Scientist: The site on cell division protein ZapA, from an Oscillospiraceae bacterium, mixes greasy helix faces, strand backbone and scattered charges. How can a 64-residue minibinder bury the hydrocarbon while satisfying the polar groups?

The target is: MNRNRVVLHICDMDFPVATDNPIDEVKALGAEIDEKMREILKSNSRISVTQAAILTALEYGEQSSKSGGNVDALRAQLSEYLHDSEESKLNLELVKRENASLKREIANLKSQLKGIL

The starting binder is: MKNEEKIKKMMEIAEAIQELLSKIAGSPSSKIEIISPESPEEEIFYQLIAAILNFPFELKKKKK

Computed backbone of the complex, before any changes:
């Protein structure tokens, strides 16, 4: 018996796959992956489909391993990658610098107020 | 970061995830193959989907 061919629909994309596994089980898993990815994309409007797929894969790994040290390390790497996005990193750094500047201004104003009183 | 560096880092993360899932399942065997990856970014995404698709079936084999 030759391998089964099925087209999965995940996040409005078509994935033509070849598999020895039962078509019904593969389709059910594809629908589960689609549901998980759509939830992640709704919660994180600035990430790509590929990044959502990474998070989905980590969820499956975490569910299968109660001591998920390797999963946590990969999540940290993914978080660093998302922060390394050039535009997002620049915006975040600008906000951090402004926050630090404002905190210094507040401290100076408080000092000036104590001096007046 | 350049696009090439972003793609390389994403490939490294995707490979680490495939390795992690294979270790948990106890088998690196892939029985589900995606037929049409044409670009590096699509290839990364397709590899991740294939790894996720294969993972539960490999777990079922371990449970007998």
């Amino acid at each position: 018996m030759n391998r089964n061919r099925v087209v999965l629909h995940i996040c409005d994309m078509d994935f033509p796959v070849a598999t020895d596994n039962p078509i019904d089980e593969v389709k059910a898993l594809g629908a589960e992956i689609d549901e998980k990815m759509r939830e992640i994309l709704k919660s994180n409007s600035r990430i790509s489909v590929t990044q959502a797929a990474i998070l989905t894969a980590l969820e499956y790994g975490e569910q299968s391993s109660k001591s998920g040290g390797n999963v946590d390390a990969l999540r940290a790497q993914l978080s660093e990658y998302l922060h390394d996005s050039e535009e997002s990193k620049l915006n975040l750094e600008l906000v951090k610098r402004e926050n630090a500047s404002l905190k210094r201004e507040i401290a100076n104003l408080k000092s000036q107020l104590k001096g007046i009183l | 970061m350049k696009n090439e560096e972003k793609i390389k880092k994403m490939m490294e993360i995707a490979e680490a995830i495939q390795e992690l899932l294979s270790k948990i399942a106890g088998s690196p065997s892939s029985k589900i193959e995606i037929i049409s990856p044409e670009s590096p970014e699509e290839e990364i995404f397709y590899q991740l989907i294939a790894a996720i698709l294969n993972f539960p079936f490999e777990l079922k084999k371990k449970k007998k």

Colleague: Its two helices lie against the target, and the loop between them follows a strand. Every structure and binding effect here is computed, with nothing measured. Each round changes the binder's parent sequence, the best so far.

Scientist: Does K6L/E33L/F55Y damage binding?

Colleague: It does; predicted binding suffers. In the parent, K6 rests on target Y81, F55 on target Y60 and S64, and loop residue E33 forms a salt bridge with target R3. Leucine cannot make that bridge, but the variant has no reliable pose, so the cause is open.

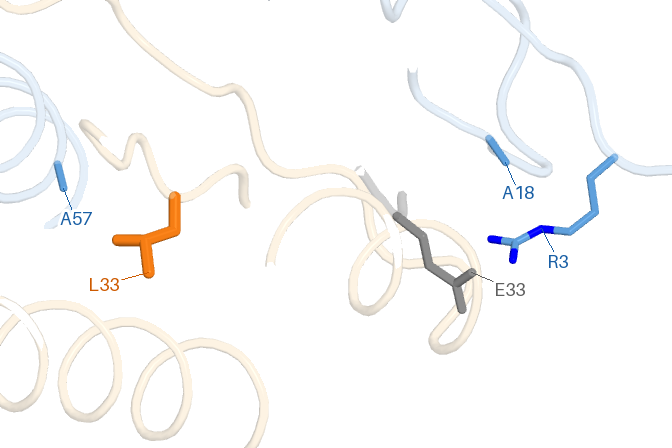
E33L overlaid on the parent's pose near target R3 and A18, with the old side chain gray, the new orange and target residues blue. Each close-up shows one of several predicted models, with close polar atoms joined by dashes; the text goes by what most predictions agree on, which may be fewer bonds.

Scientist: Is K9R/K31A expected to enhance or reduce affinity?

Colleague: Expected to do neither, so the parent stays. In the first helix, R9 keeps contact with target Y81 and adds a salt bridge to target E80. Position 31 shifts its backbone hydrogen bond from target R3 to T19, a bond that needs no lysine side chain.

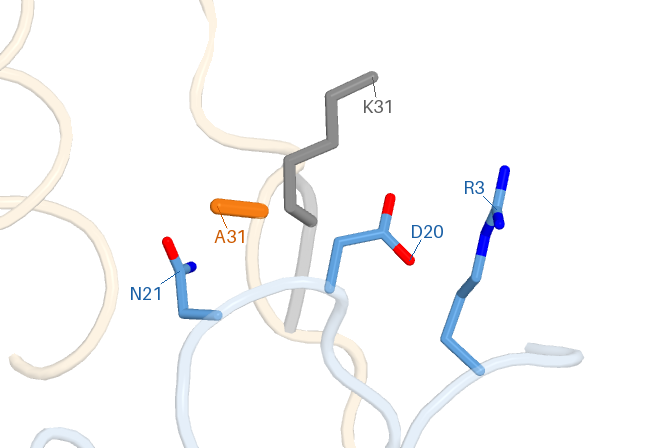
K31A with target R3, D20 and N21.

Scientist: Where does K6L/S30I/E33L stand against the parent?

Colleague: Behind it in predicted binding, with no dependable pose. Loop residue S30 had no steady contact to lose. K6L and E33L recur from the first round, but their effects remain entangled.

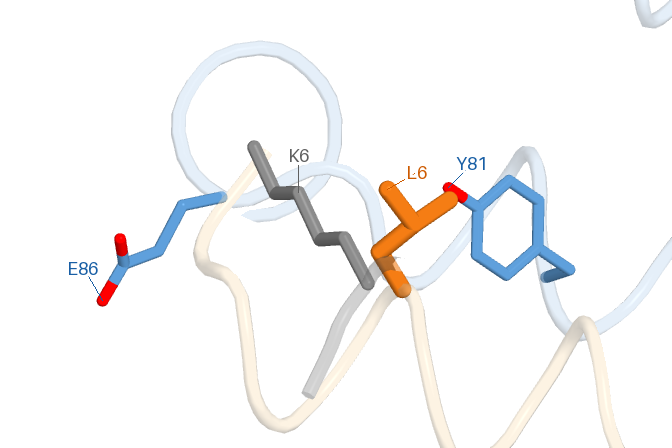
K6L overlaid on the parent's pose near target Y81 and E86.

Scientist: Give me a call on L20E/S29T/F45L: keep, cut or indifferent?

Colleague: Keep; predicted binding improves, making this the parent. E20 hydrogen-bonds to target N70 while still touching L74, so a polar tip may suit that spot. In the second helix, the smaller L45 holds target M13, F15 and V49 but gives up M37, T50 and A53. T29 makes no steady contact. No single change can claim the gain.

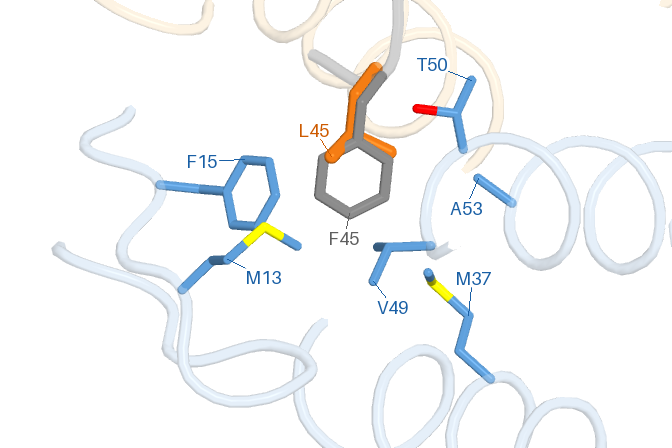
F45L with target M13, F15, M37, V49, T50 and A53.

Scientist: Does A14G/Y46A retain less affinity than the parent?

Colleague: No, about the same is predicted, and the parent stands. G14 only grazes target I54, which binder M10 now reaches. A46 loses the tyrosine's hydrogen bond to the target D14 backbone and most of its contact with F15, suggesting these add little.

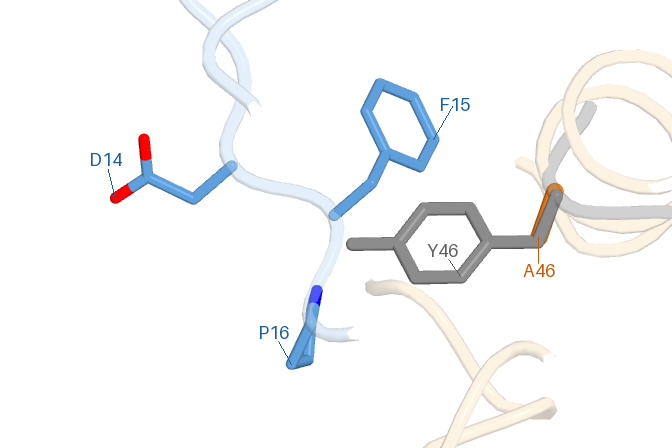
Y46A with target D14, F15 and P16.

Scientist: Assess whether E20A/E33D harms binding.

Colleague: It does in the prediction, and no trustworthy pose emerges. Alanine cannot reproduce E20's hydrogen bond to target N70. Aspartate keeps the charge at 33 but may be too short to reach target R3. Either could matter.

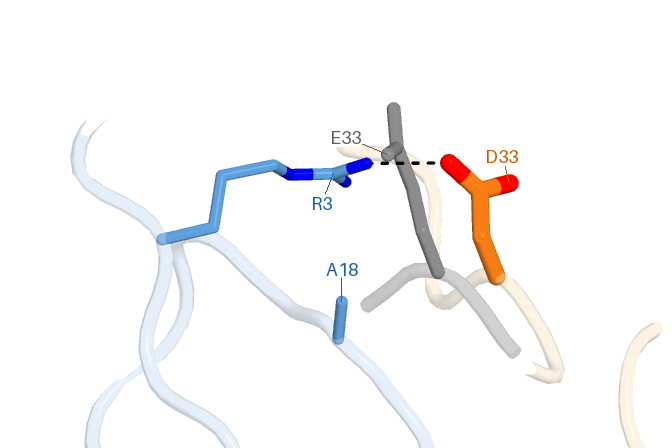
E33D with target R3 and A18.

Scientist: Should A14I/K60A raise or lower affinity?

Colleague: It is expected to lower it. A14 sits against target I54, where a branched side chain might crowd the interface, while K60 in the second helix has no steady contact in this parent. The variant's pose is too uncertain to test that idea.

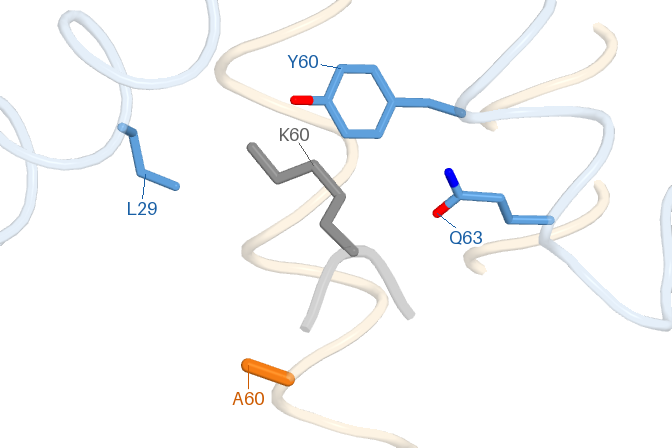
K60A overlaid on the parent's pose near target L29, Y60 and Q63.

Scientist: Where does L21V/K31R place?

Colleague: Behind the parent, as modelled. L21 touches target A57, and valine is shorter and less comfortable in a helix. K31 only skims target R3 and its neighbours, and arginine keeps its charge. Without a credible pose, the loss is unexplained.

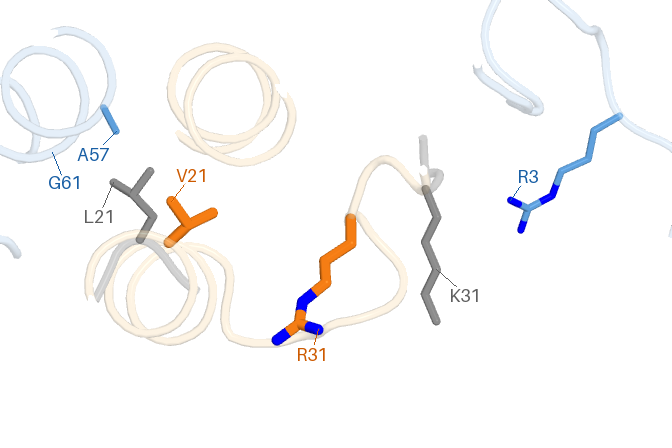
K31R and L21V overlaid on the parent's pose near target R3, A57 and G61.

Scientist: Keep or cut E20P/E33A?

Colleague: Cut; predicted binding worsens and the pose is unresolved. Proline could distort the first helix beside target N70, and alanine cannot pair with target R3. Every E33 replacement has fared worse, though always alongside other changes.

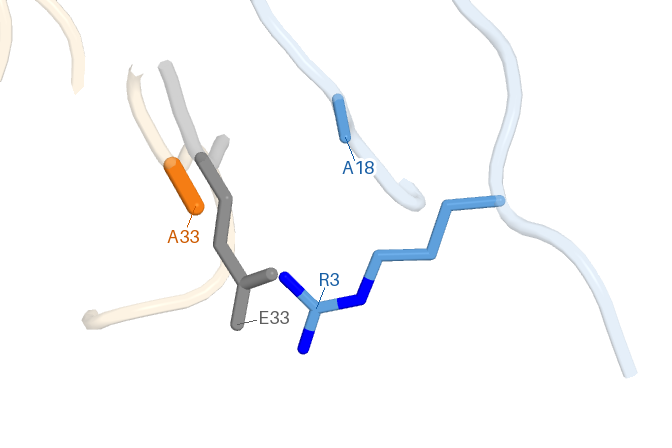
E33A with target R3 and A18.

Scientist: Does K6N/I17L hold less affinity?

Colleague: No, it is predicted to hold about the same, so neither change carries forward. N6 stays against target Y81 without the earlier backbone hydrogen bond. L17 keeps target A57, L58 and L74 and adds I54, so this greasy patch seems to accept either isomer.

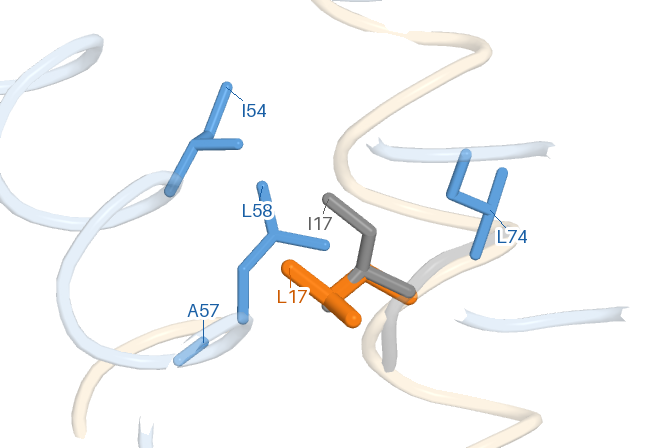
I17L with target I54, A57, L58 and L74.

Scientist: Does S30I/L48M weaken binding?

Colleague: It doesn't; predicted binding improves, and this becomes the parent. Where serine had no steady partner, I30 meets target V17, T19 and V26, and neighbouring T29 now hydrogen-bonds to target T19 and N21. M48 covers target A53 and I54, as leucine did. Better loop anchoring is plausible, though not isolated.

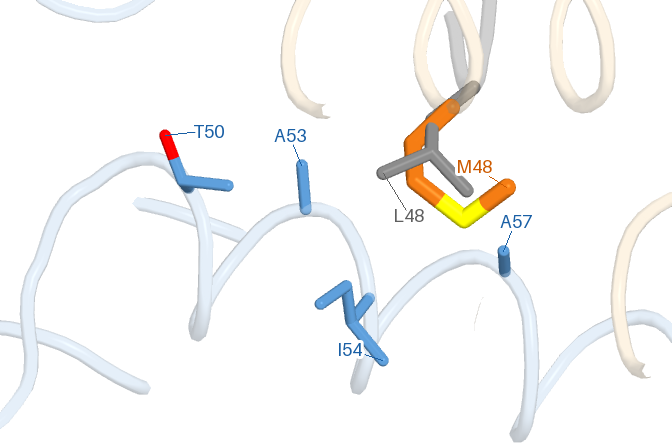
L48M with target T50, A53, I54 and A57.

Scientist: Is L21M/K31Y/I49V enhancing or reducing?

Colleague: Neither is expected, leaving the parent in place. M21 still touches target A57, and Y31 keeps the backbone pairing that K31 now has with target A18. The shorter V49 loses target I10 but holds F15.

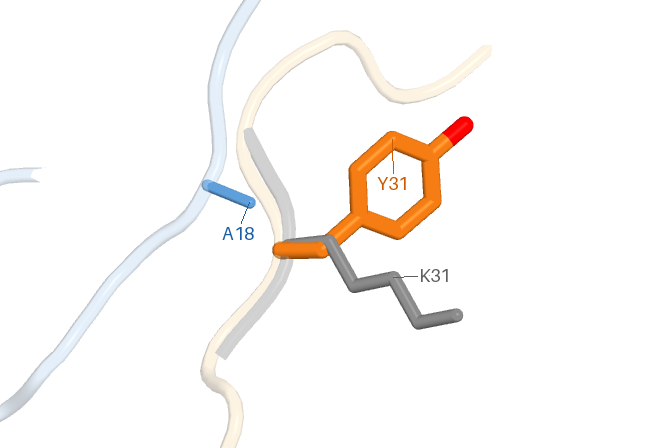
K31Y with target A18.

Scientist: How does K6L/K31A compare with the parent?

Colleague: It is predicted to be ahead, and takes over as parent. K6 had been only brushing target Y81 and S85; L6 nestles against both and L82, and binder M1 also reaches that helix. A31 preserves the pairing with target A18. Leucine covering the aromatic ring is the likelier source, which casts more suspicion on E33L in the early rounds.

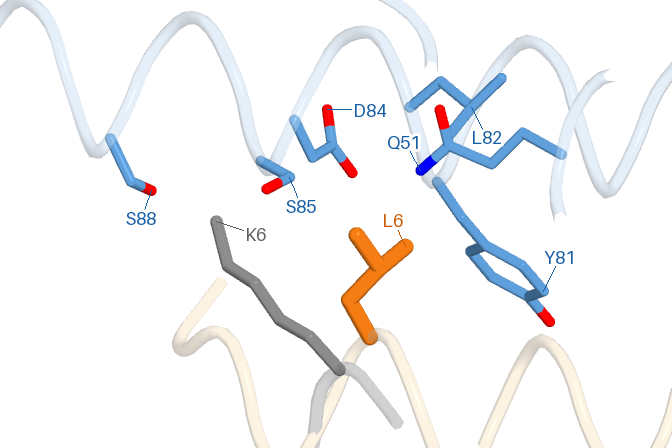
K6L with target Y81, L82, D84 and S85.

Scientist: What is your call on L6Q/M48A?

Colleague: Cut; predicted binding is far worse. Q6 hydrogen-bonds to target Y81 and S85 but leaves L82, and M1's contacts disappear. A48 still touches target A53 and I54 with much less side chain. Lost hydrophobic burial probably outweighs the new bonds, at either position or both.

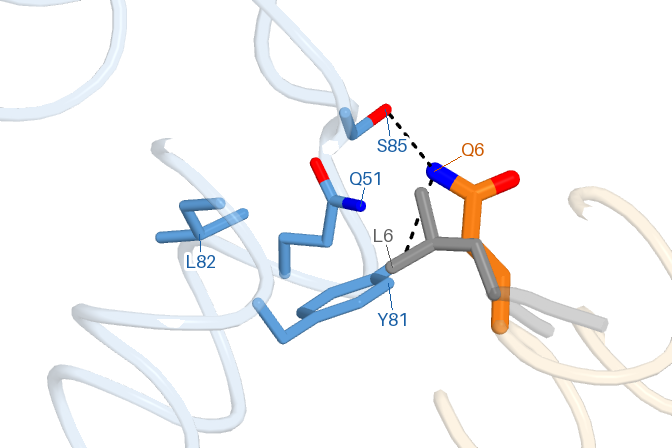
L6Q with target Y81, L82 and S85.

Scientist: Does I52M/P56L retain less affinity?

Colleague: No, it is predicted to hold more, and becomes the parent. M52 keeps target I33, T56, A57 and Y60 and adds A53. P56 had no steady contact in the parent, whereas L56 reaches target L29, E32, I33 and Y60. Together they appear to fill this hydrophobic surface better, and leucine may steady the helix. Binder K9 also gains salt bridges to target E80 and D84.

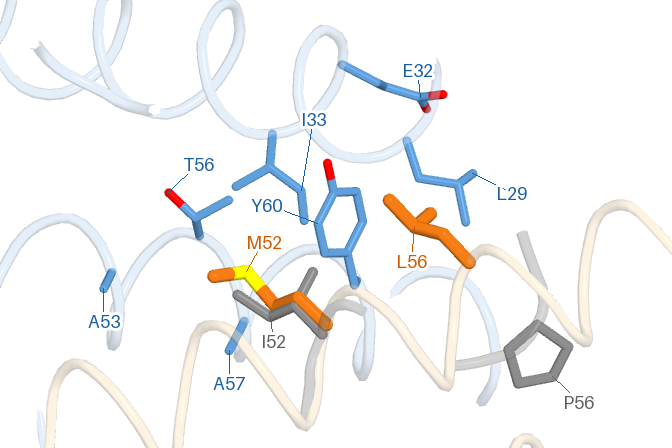
I52M and P56L with target L29, E32, I33, A53, T56, A57 and Y60.

Scientist: Assess whether K9R/P40E damages binding.

Colleague: It doesn't; predicted binding is stable, and the parent remains. R9 stays on target Y81 and bridges to D84, though not E80, so either positive residue seems to serve. Position 40, in the second helix, has no steady contact before or after.

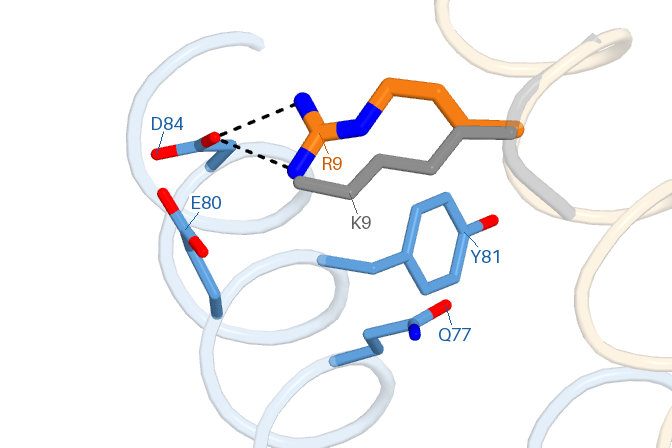
K9R with target Q77, E80, Y81 and D84.

Scientist: Which way is I17G/L53V expected to move affinity?

Colleague: Downward, so it is dropped. I17 lay against target A57 and L58, whereas glycine hardly reaches the target and may loosen the helix. V53 keeps target I33 but loses L8 and L29. Both plausibly leave greasy surface uncovered.

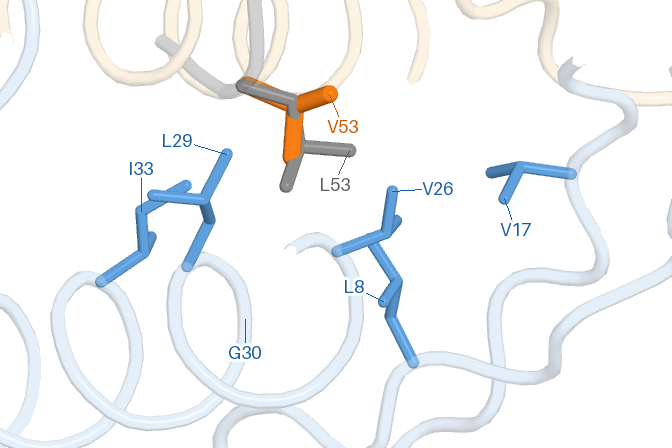
L53V with target L8, L29 and I33.

Scientist: Which design is best overall?

Colleague: The one carrying K6L/L20E/S29T/S30I/K31A/F45L/L48M/I52M/P56L, with a confident interface and far better predicted binding than the start.

Its sequence is: MKNEELIKKMMEIAEAIQEELSKIAGSPTIAIEIISPESPEEEILYQMIAAMLNFLFELKKKKK

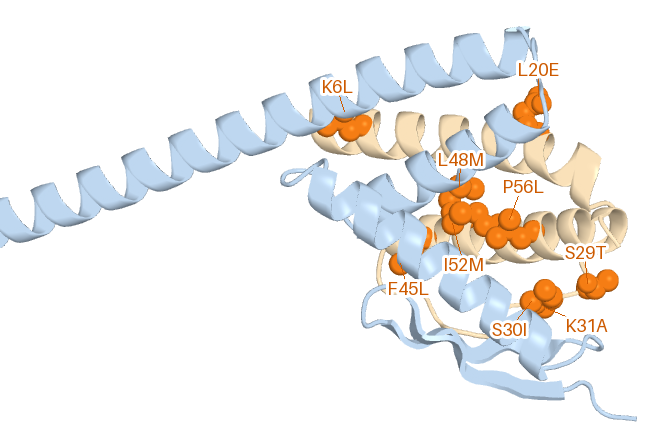
The whole final complex, target pale blue and binder pale orange, with side chains that differ from the start as orange spheres.

Scientist: So what does this target want?

Colleague: The predictions favor substantial hydrophobic side chains along both binder helices: leucine at 6 against target Y81, isoleucine or leucine at 17 against L58, leucine at 45 by F15, methionine at 48 and 52 over A53, and leucine at 53 and 56 around L29 and I33. In the loop, they favor isoleucine at 30 and backbone pairing at 31, where several side chains fit.

The favored polar residues have partners: a positive charge at 9 near target D84, glutamate at 20 for target N70, and glutamate at 33, which finally pairs with target R5 rather than R3. Since the changes came in groups, the cautions are inferences: avoid replacing E33, putting proline at 20 or bulk at 14, and trimming side chains at 17, 48 or 53.